Mutational analysis of a minibinder against an AraC-type DNA-binding protein from Spirosoma

This site asks a small helical protein to cover a strip of valine, leucine and tyrosine side chains while accommodating the acidic and basic groups around it. The target is an AraC-type DNA-binding protein from Spirosoma, possibly a single domain of it, and the binder has 67 residues. All structures and binding outcomes described here come from computation, not measurement.

Target sequence: MAHSPKVVTPNRQPYALPPAPPIEDGLTPPVATEVVFLSRMYALLVQHQADPSLRVSRLAHQLGIDRKTLYRKVQRLTHLTPTELIRQYKLRRAADLLRLGYTIAQTAVLSGFKTPSHFTAVFKEYYRQTPTEFITSQGKRVGHE

Starting binder sequence: NLRRLRREAERAMERLRRKVERRRNPQDVRQFRMLERLFERAARDSDAEGFEALIRMLTMLLRTIFQ

This is the structural model for those sequences.
């Protein structure tokens, strides 16, 4: 069970707490710097799209940063852990492949899942329907693109 | 030039928004909102480099992940 819901820490400063120290706004990375990081990260996800061994440590290594830095950057920008981000990418790609008519077995392989049964379980958890149900629901939306 | 870059980034954001709405995936919405905040920051700061980076990234996303 690797799924973690996104958690927002409650900011409870209702009465007695002093204001938090100013966030260091002048230290926020420039937009271009953050966009370049995101671009490199998504390019690596695309490059490794069928690799079932893609994990947080590999992603961090290829980005040239440590795991802690990767966690911090990904969570700040996306509100996901790196593990959740990788899984989300694989499931998003899987849905695209199913829409294109790939079989469930083909989709599992091309999306980087080790087995079709594991793929089906994770897909159902994320999309709240099996891959078969997902395909059927696409037909119900009229065969117009 | 800044005005042109902003308009180009806006058009790319709008294309992505339509893809996100069509795909109806909550995580795609979250990702779009994150990119929208980056766009708003670039606009607030009159940040031409930010717009250029966004245009390149959005173009890549539309061609690959949100195809």
């Amino acid at each position: 069970m690797a799924h973690s819901p996104k958690v927002v820490t409650p900011n409870r400063q209702p009465y007695a707490l002093p204001p938090a120290p100013p966030i260091e706004d002048g230290l926020t990375p420039p937009v271009a710097t953050e966009v370049v990081f995101l671009s490199r990260m998504y390019a690596l996800l695309v490059q490794h799209q069928a690799d079932p061994s893609l994990r947080v440590s590999r992603l961090a290594h290829q980005l040239g940063i440590d795991r802690k830095t990767l966690y911090r950057k990904v969570q700040r920008l996306t509100h996901l852990t790196p593990t959740e981000l990788i899984r989300q990418y694989k499931l998003r790609r899987a849905a695209d492949l199913l829409r294109l008519g790939y079989t469930i077995a083909q989709t599992a392989v091309l999306s980087g899942f080790k087995t079709p049964s594991h793929f089906t379980a994770v897909f159902k958890e994320y999309y709240r329907q099996t891959p078969t149900e997902f395909i059927t629901s696409q037909g119900k939306r009229v065969g117009h693109e | 030039n800044l005005r042109r870059l902003r308009r180009e980034a806006e058009r790319a954001m709008e294309r992505l928004r339509r893809k996100v709405e069509r795909r109806r995936n909550p995580q795609d919405v979250r990702q779009f909102r994150m990119l929208e905040r980056l766009f708003e920051r670039a606009a607030r700061d009159s940040d031409a480099e930010g717009f250029e980076a966004l245009i390149r990234m959005l173009t890549m996303l539309l061609r690959t992940i949100f195809q």

Binder helices 2 and 3 lie along the nonpolar strip, while helix 1 and the following loop approach target Arg92, Asp96 and Tyr127. Mutations always refer to the binder. Each candidate is built from and compared with the current lead, initially the starting design.

Candidate 1, p.Leu38Lys, replaces a helix 2 leucine that packs against target Val31 and Glu34. It scores far below the current lead. No reliable pose emerges, possibly because partly burying a charge beside Val31 costs more than pairing with Glu34 could repay.

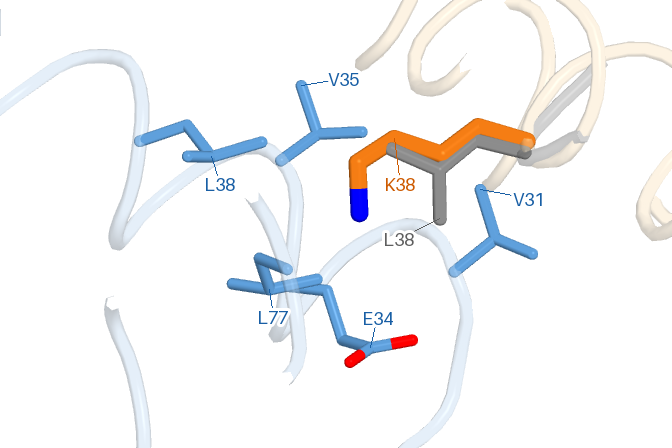
Binder p.Leu38Lys overlaid on the earlier pose near target Val31 and Glu34, with the old side chain gray, the new one orange and target residues blue. In every panel, a dashed line is a polar contact in that particular model; the text counts only contacts that most of the models share.

Candidate 2, p.Arg41Ala, removes a helix 2 arginine that hydrogen-bonds to the target Pro29 backbone, rests on Val31 and forms a salt bridge with Glu34. The calculation disfavors it. Alanine only grazes Val31, and the lost polar interactions probably account for the decline.

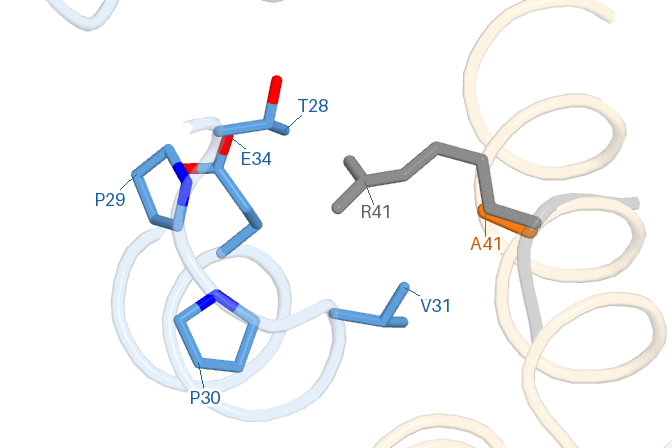
Binder p.Arg41Ala with target Pro29, Val31 and Glu34.

Candidate 3, p.Gly50Leu, adds a side chain where helix 3 just brushes target Val31 and Ala32. It ranks far worse. The complex cannot be placed with confidence, suggesting that this close approach leaves little room for leucine.

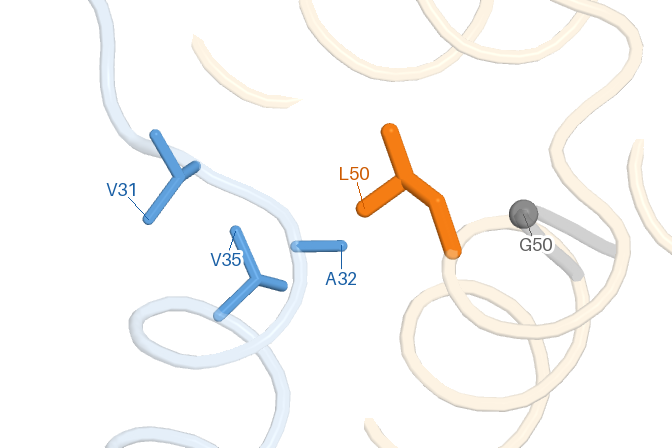
Binder p.Gly50Leu with target Val31, Ala32 and Val35.

Candidate 4, p.Leu38Asn, puts a small amide in place of the leucine on target Val31 and Glu34. It is predicted to weaken binding. Asparagine touches Val31 and Val35, but a polar group is presumably a poor partner for these valines.

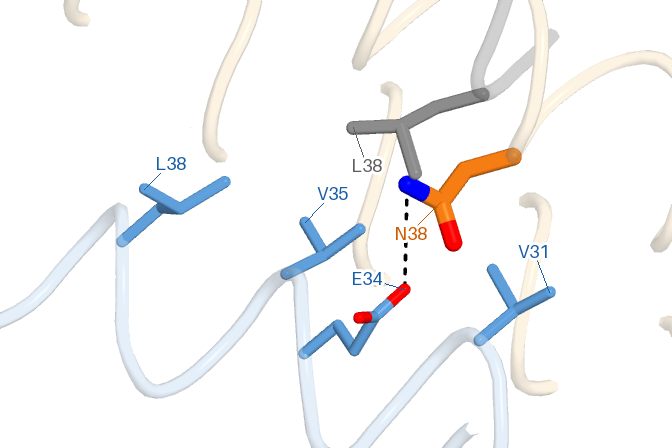
Binder p.Leu38Asn with target Val31, Glu34 and Val35.

Candidate 5, p.Arg30Asn, changes a helix 2 residue with no persistent target contact. It scores above the starting design and becomes the current lead. Asn30 also lacks a steady partner, but binder Arg37 now hydrogen-bonds to the target Leu77 backbone. The benefit may be indirect, perhaps through reduced repulsion among the binder's arginines.

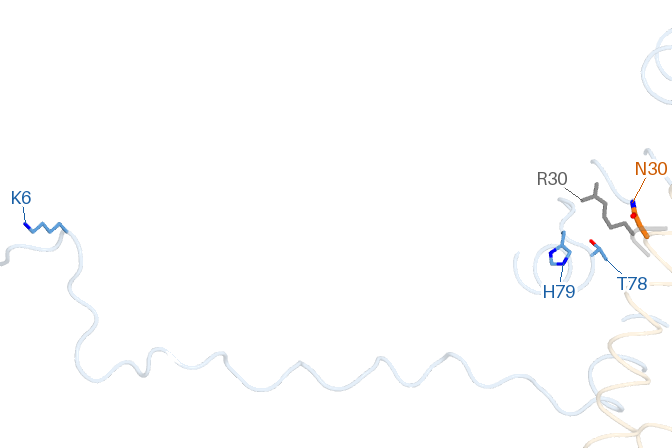
Binder p.Arg30Asn with target Thr78 and His79.

Candidate 6 is p.Met34Gln + p.Arg41Lys + p.Gly50Leu. Binder Met34 in helix 2 packs against target Leu38 and Leu77, Arg41 engages Pro29, Val31 and Glu34, and Gly50 skims Val31 and Ala32. The combination is strongly disfavored. In a shifted pose, Gln34 makes only glancing contacts, Lys41 keeps only Val31, and Leu50 presses on Val31 and Ala32. Leu50 was costly alone, so the other mutations cannot be judged separately.

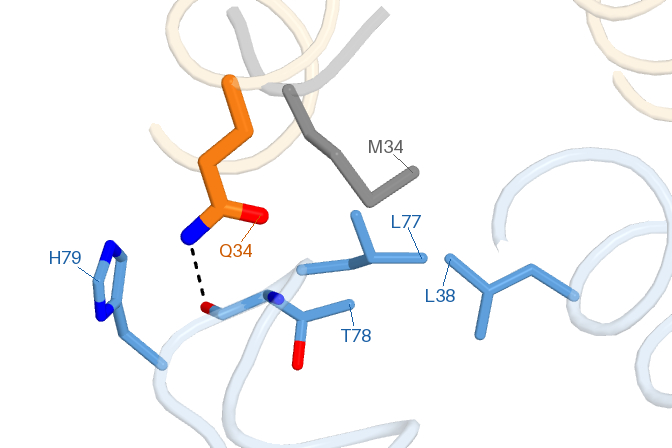
Binder p.Met34Gln with target Leu38, Leu77, Thr78 and His79.

Candidate 7, p.Met57Trp, enlarges a helix 3 residue lying on target Val35, Leu38 and Tyr42. Its rank is essentially unchanged, and it is not retained. Tryptophan also reaches Ser39, but binder Leu61 leaves Tyr42 and hydrogen bonds rearrange elsewhere, so gains and losses may cancel.

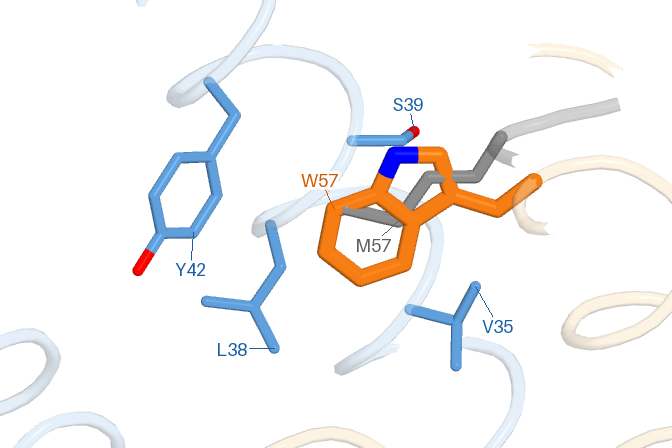
Binder p.Met57Trp with target Val35, Leu38, Ser39 and Tyr42.

Candidate 8, p.Thr64Ser, trims a methyl group from a helix 3 residue in marginal contact with target Val46. It ranks worse. Serine does pack against Val46, so the contacts leave this result unexplained.

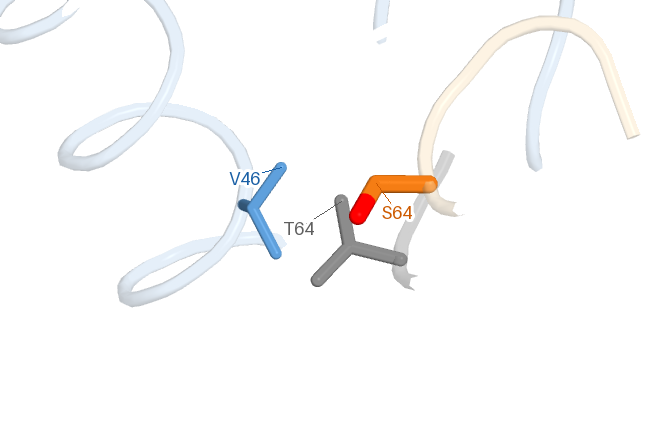
Binder p.Thr64Ser with target Val46.

Candidate 9, p.Asn25Asp, places a charge on a loop residue that only lightly touches target Arg92 and Tyr127. It is predicted to strengthen binding and becomes the current lead. Asp25 hydrogen-bonds to and packs against Tyr127. Binder Arg23 and Gln27 gain hydrogen bonds to the target backbone at Arg92 and Gln88, respectively, although those from Gln27 to Tyr126 and Gln31 to Arg92 disappear. A carboxylate plausibly suits both the tyrosine hydroxyl and the basic surroundings.

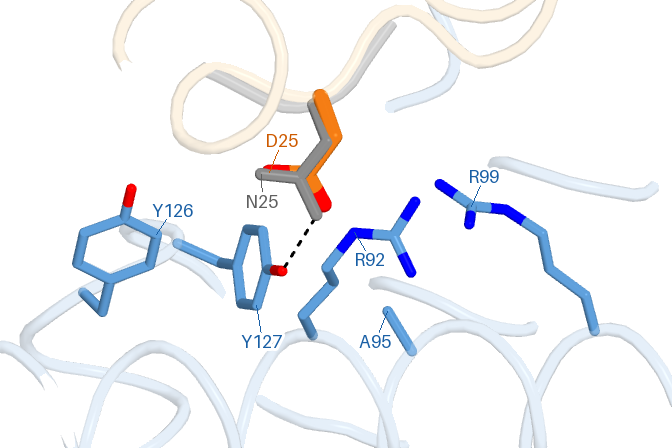
Binder p.Asn25Asp with target Arg92, Arg99 and Tyr127.

Candidate 10 is p.Asp28Glu + p.Ala42Met + p.Glu49Tyr. Binder Asp28 forms a salt bridge with target Arg92, Ala42 sits against Val31, and Glu49 grazes Ala32. It scores far below the current lead and yields no dependable pose. Crowding near Val31 and Ala32 or a disturbed salt bridge could be responsible, but no mutation is isolated.

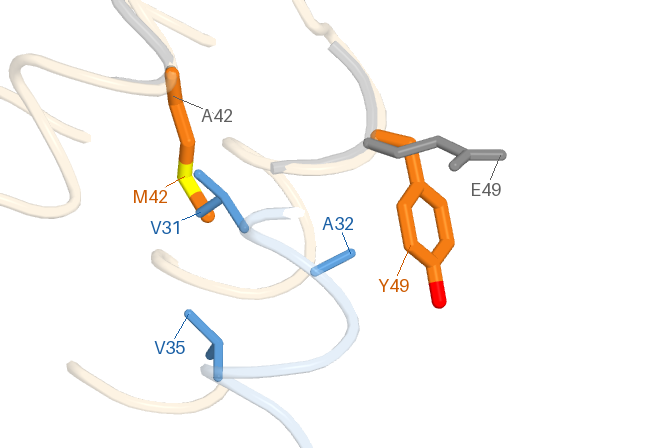
Binder p.Glu49Tyr + p.Ala42Met overlaid on the earlier pose near target Val31, Ala32 and Val35.

Candidate 11 is p.Gln27Glu + p.Leu38Trp + p.Arg41Phe. Binder Gln27, early in helix 2, contacts target Gln88, Arg92, Tyr126 and Tyr127, while Leu38 and Arg41 cover Val31 and Glu34. It ranks far worse. The pose moves, leaving Glu27 with only Gln88 and carrying the new rings toward target Leu27, Pro29 and Pro30. Losing the grip on Val31 and Glu34 is one likely contributor.

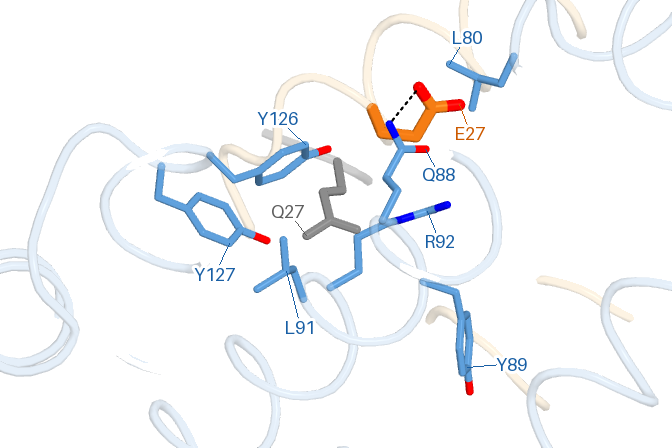
Binder p.Gln27Glu with target Gln88, Arg92, Tyr126 and Tyr127.

Candidate 12, p.Leu38His, substitutes a polar ring for the leucine against target Val31 and Glu34. It is disfavored by the calculation. Histidine keeps both contacts, adds Val35 and hydrogen-bonds to Glu34, yet the pose shifts and binder Arg23 and Gln27 lose their bonds to the target backbone. Leucine's shape and nonpolar character seem to matter more than an added hydrogen bond.

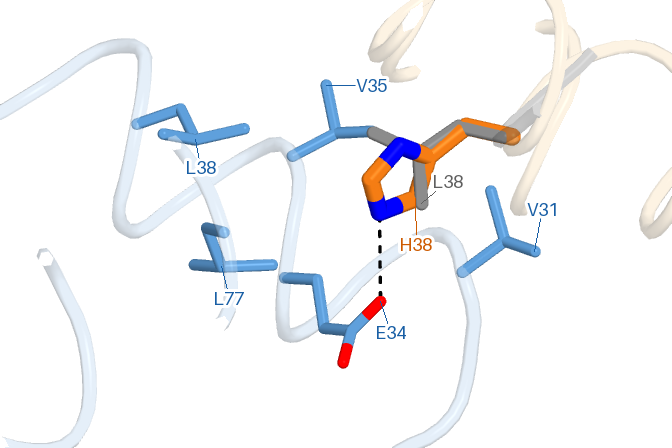
Binder p.Leu38His near target Val31, Glu34 and Val35, with the earlier binder overlaid on the new pose.

Candidate 13, p.Ala53Ile, enlarges a helix 3 alanine seated on target Ala32 and Val35. It is predicted to weaken binding greatly. Isoleucine touches the same residues, but binder Arg23 loses target Arg92 and binder Gln31 loses Tyr42. The branched side chain may act as a wedge that disturbs distant contacts.

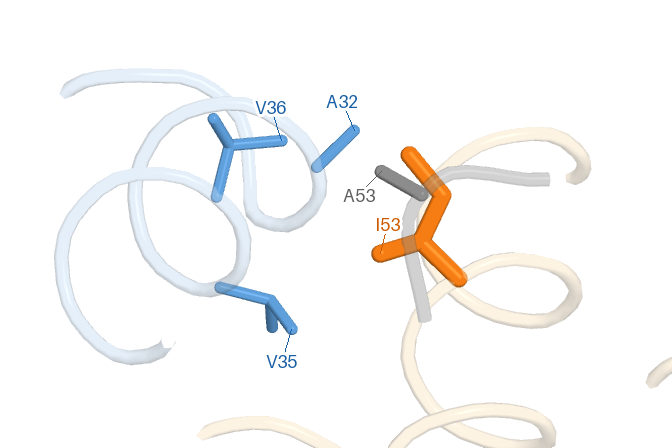
Binder p.Ala53Ile with target Ala32, Val35 and Val36.

Candidate 14, p.Arg23Glu, reverses a helix 1 charge that pairs with target Asp96 and lies near the like charges of Arg92 and Arg99. It scores below the current lead. Glutamate pairs with Arg99 but gives up Asp96 and the packing and backbone bond at Arg92, from which binder Ile65 and Phe66 also withdraw. The new salt bridge apparently cannot offset these losses.

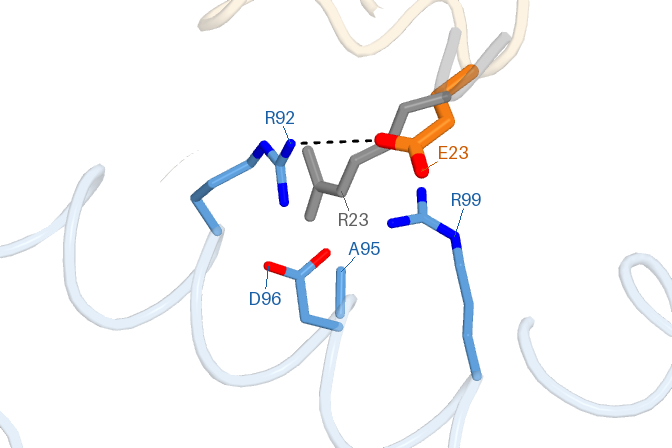
Binder p.Arg23Glu with target Arg92, Asp96 and Arg99.

Candidate 15, p.Arg24Leu, alters a loop residue that scarcely reaches target Glu145. It ranks worse. Leucine merely brushes Arg141, and binder Arg23 loses its bond to the Arg92 backbone. A nonpolar group may suit this charged edge poorly, although the contacts offer little evidence.

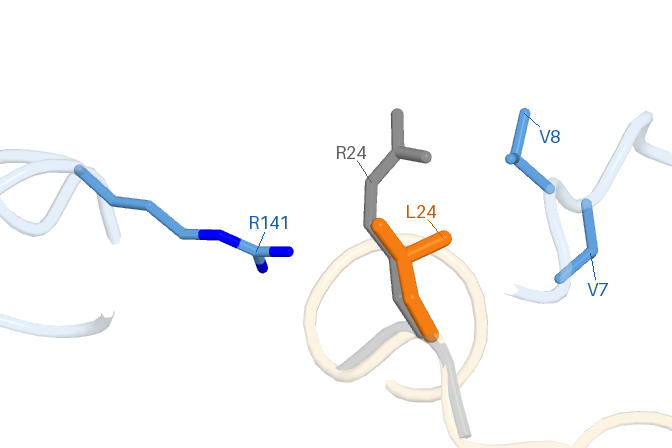
Binder p.Arg24Leu near target Val7, Val8 and Arg141, with the earlier binder overlaid on the new pose.

Candidate 16, p.Met57Tyr, places a phenol where methionine meets target Val35, Leu38 and Tyr42. The calculation strongly disfavors it. Tyrosine gains Ser39 but loses Tyr42, as does binder Gln31. Because tryptophan was tolerated, size alone is an unlikely cause, and the hydroxyl may be poorly accommodated.

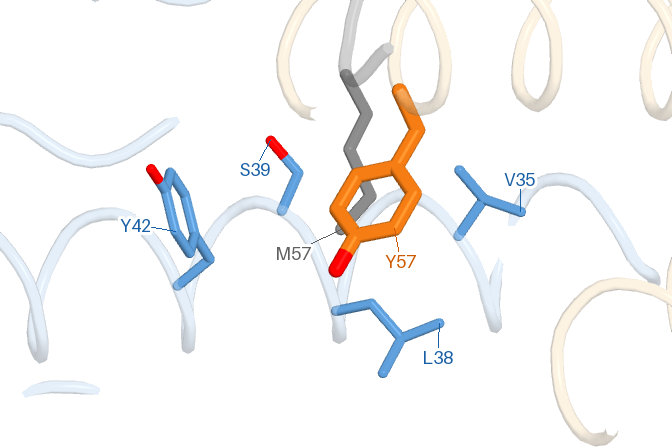
Binder p.Met57Tyr with target Val35, Leu38, Ser39 and Tyr42.

Candidate 17, p.Gln27Met, removes an amide that hydrogen-bonds to target Tyr127 and the Gln88 backbone and packs on Gln88, Arg92 and Tyr126. It scores level with the current lead, which stays in place. Methionine still packs against Gln88 and Arg92, and its backbone bonds to Tyr126, suggesting that the amide is dispensable.

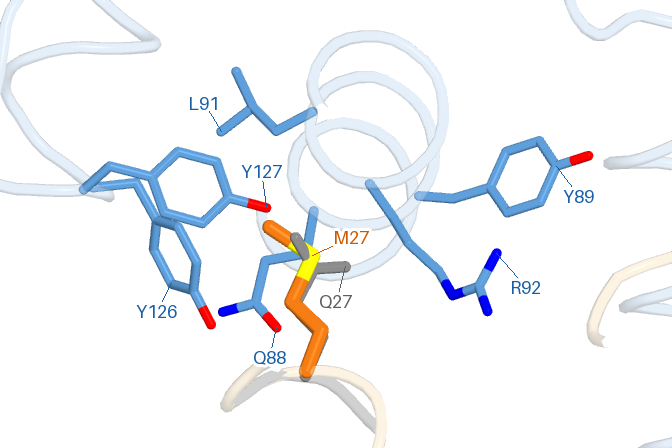
Binder p.Gln27Met with target Gln88, Arg92, Tyr126 and Tyr127.

Candidate 18, p.Arg24His, replaces the loop arginine that lightly touches target Glu145. Predicted binding is about the same, and the mutation is not kept. Histidine has no lasting target contact, consistent with an exposed position that accepts another polar residue.

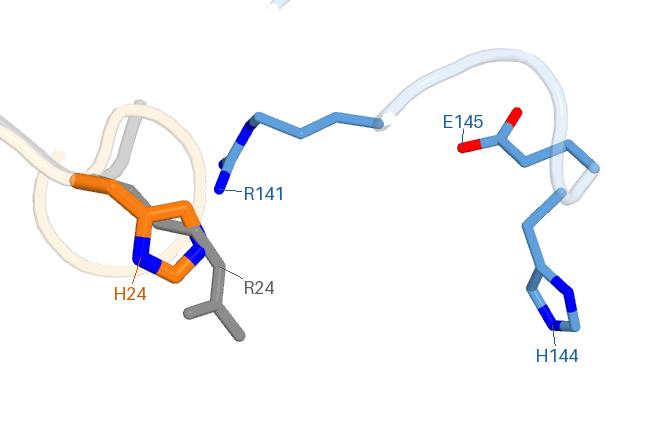
Binder p.Arg24His with target Arg141, His144 and Glu145.

Candidate 19 is p.Gln27Phe + p.Gln31Leu + p.Met57Phe. Binder Gln27 lies among target Gln88, Arg92, Tyr126 and Tyr127, Gln31 in helix 2 rests on Tyr42, and Met57 covers Val35, Leu38 and Tyr42. The calculation favors the combination, which becomes the current lead. Phe27 packs against Tyr42, Leu85, Gln88, Tyr89 and Arg92, Leu31 stays on Tyr42, and Phe57 adds Ser39 to methionine's contacts. Binder Asn30 gains a bond to the target Thr78 backbone, while Arg23 loses its bond to the Arg92 backbone. Fuller nonpolar burial around Tyr42 is a plausible explanation, though no single mutation can be credited.

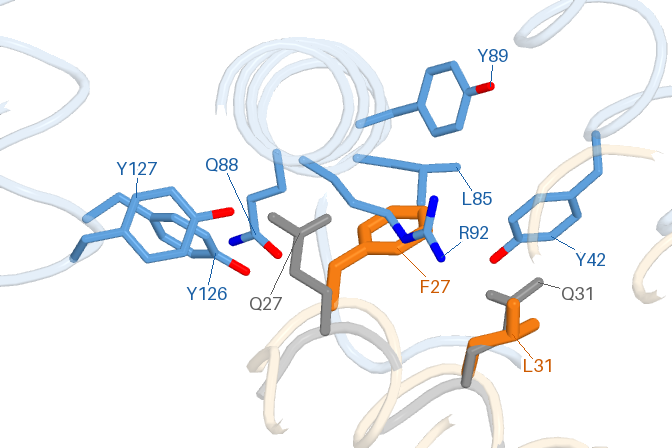
Binder p.Gln27Phe + p.Gln31Leu with target Tyr42, Leu85, Gln88, Tyr89 and Arg92.

The best design overall is candidate 19, which carries p.Asn25Asp + p.Gln27Phe + p.Arg30Asn + p.Gln31Leu + p.Met57Phe. It ranks far better than the starting design, and its interface is predicted with confidence.

Final binder sequence: NLRRLRREAERAMERLRRKVERRRDPFDVNLFRMLERLFERAARDSDAEGFEALIRFLTMLLRTIFQ

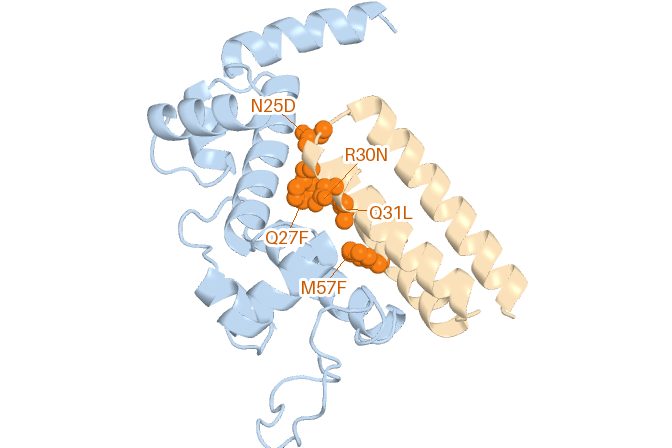
The final complex, with the target pale blue, the binder pale orange and side chains that differ from the start as orange spheres.

For this target, the predictions favor a nonpolar core around target Tyr42, supplied jointly by binder Phe27, Leu31 and Phe57 and flanked by Met34 and Ile65. Near target Val31, Ala32 and Val35, they favor leucine at binder position 38 and small residues at positions 50 and 53. At the rim, they favor binder Arg41 against target Glu34, Arg23 against Asp96 and Asp25 against Tyr127, with the salt bridge from Asp28 to target Arg92 retained. Asparagine is preferred to arginine at binder position 30, and threonine to serine at 64. The calculations disfavor polar or charged replacements at binder position 38, added bulk at 50 or 53, tyrosine at 57, leucine at 24, and loss of the arginine at 23 or 41.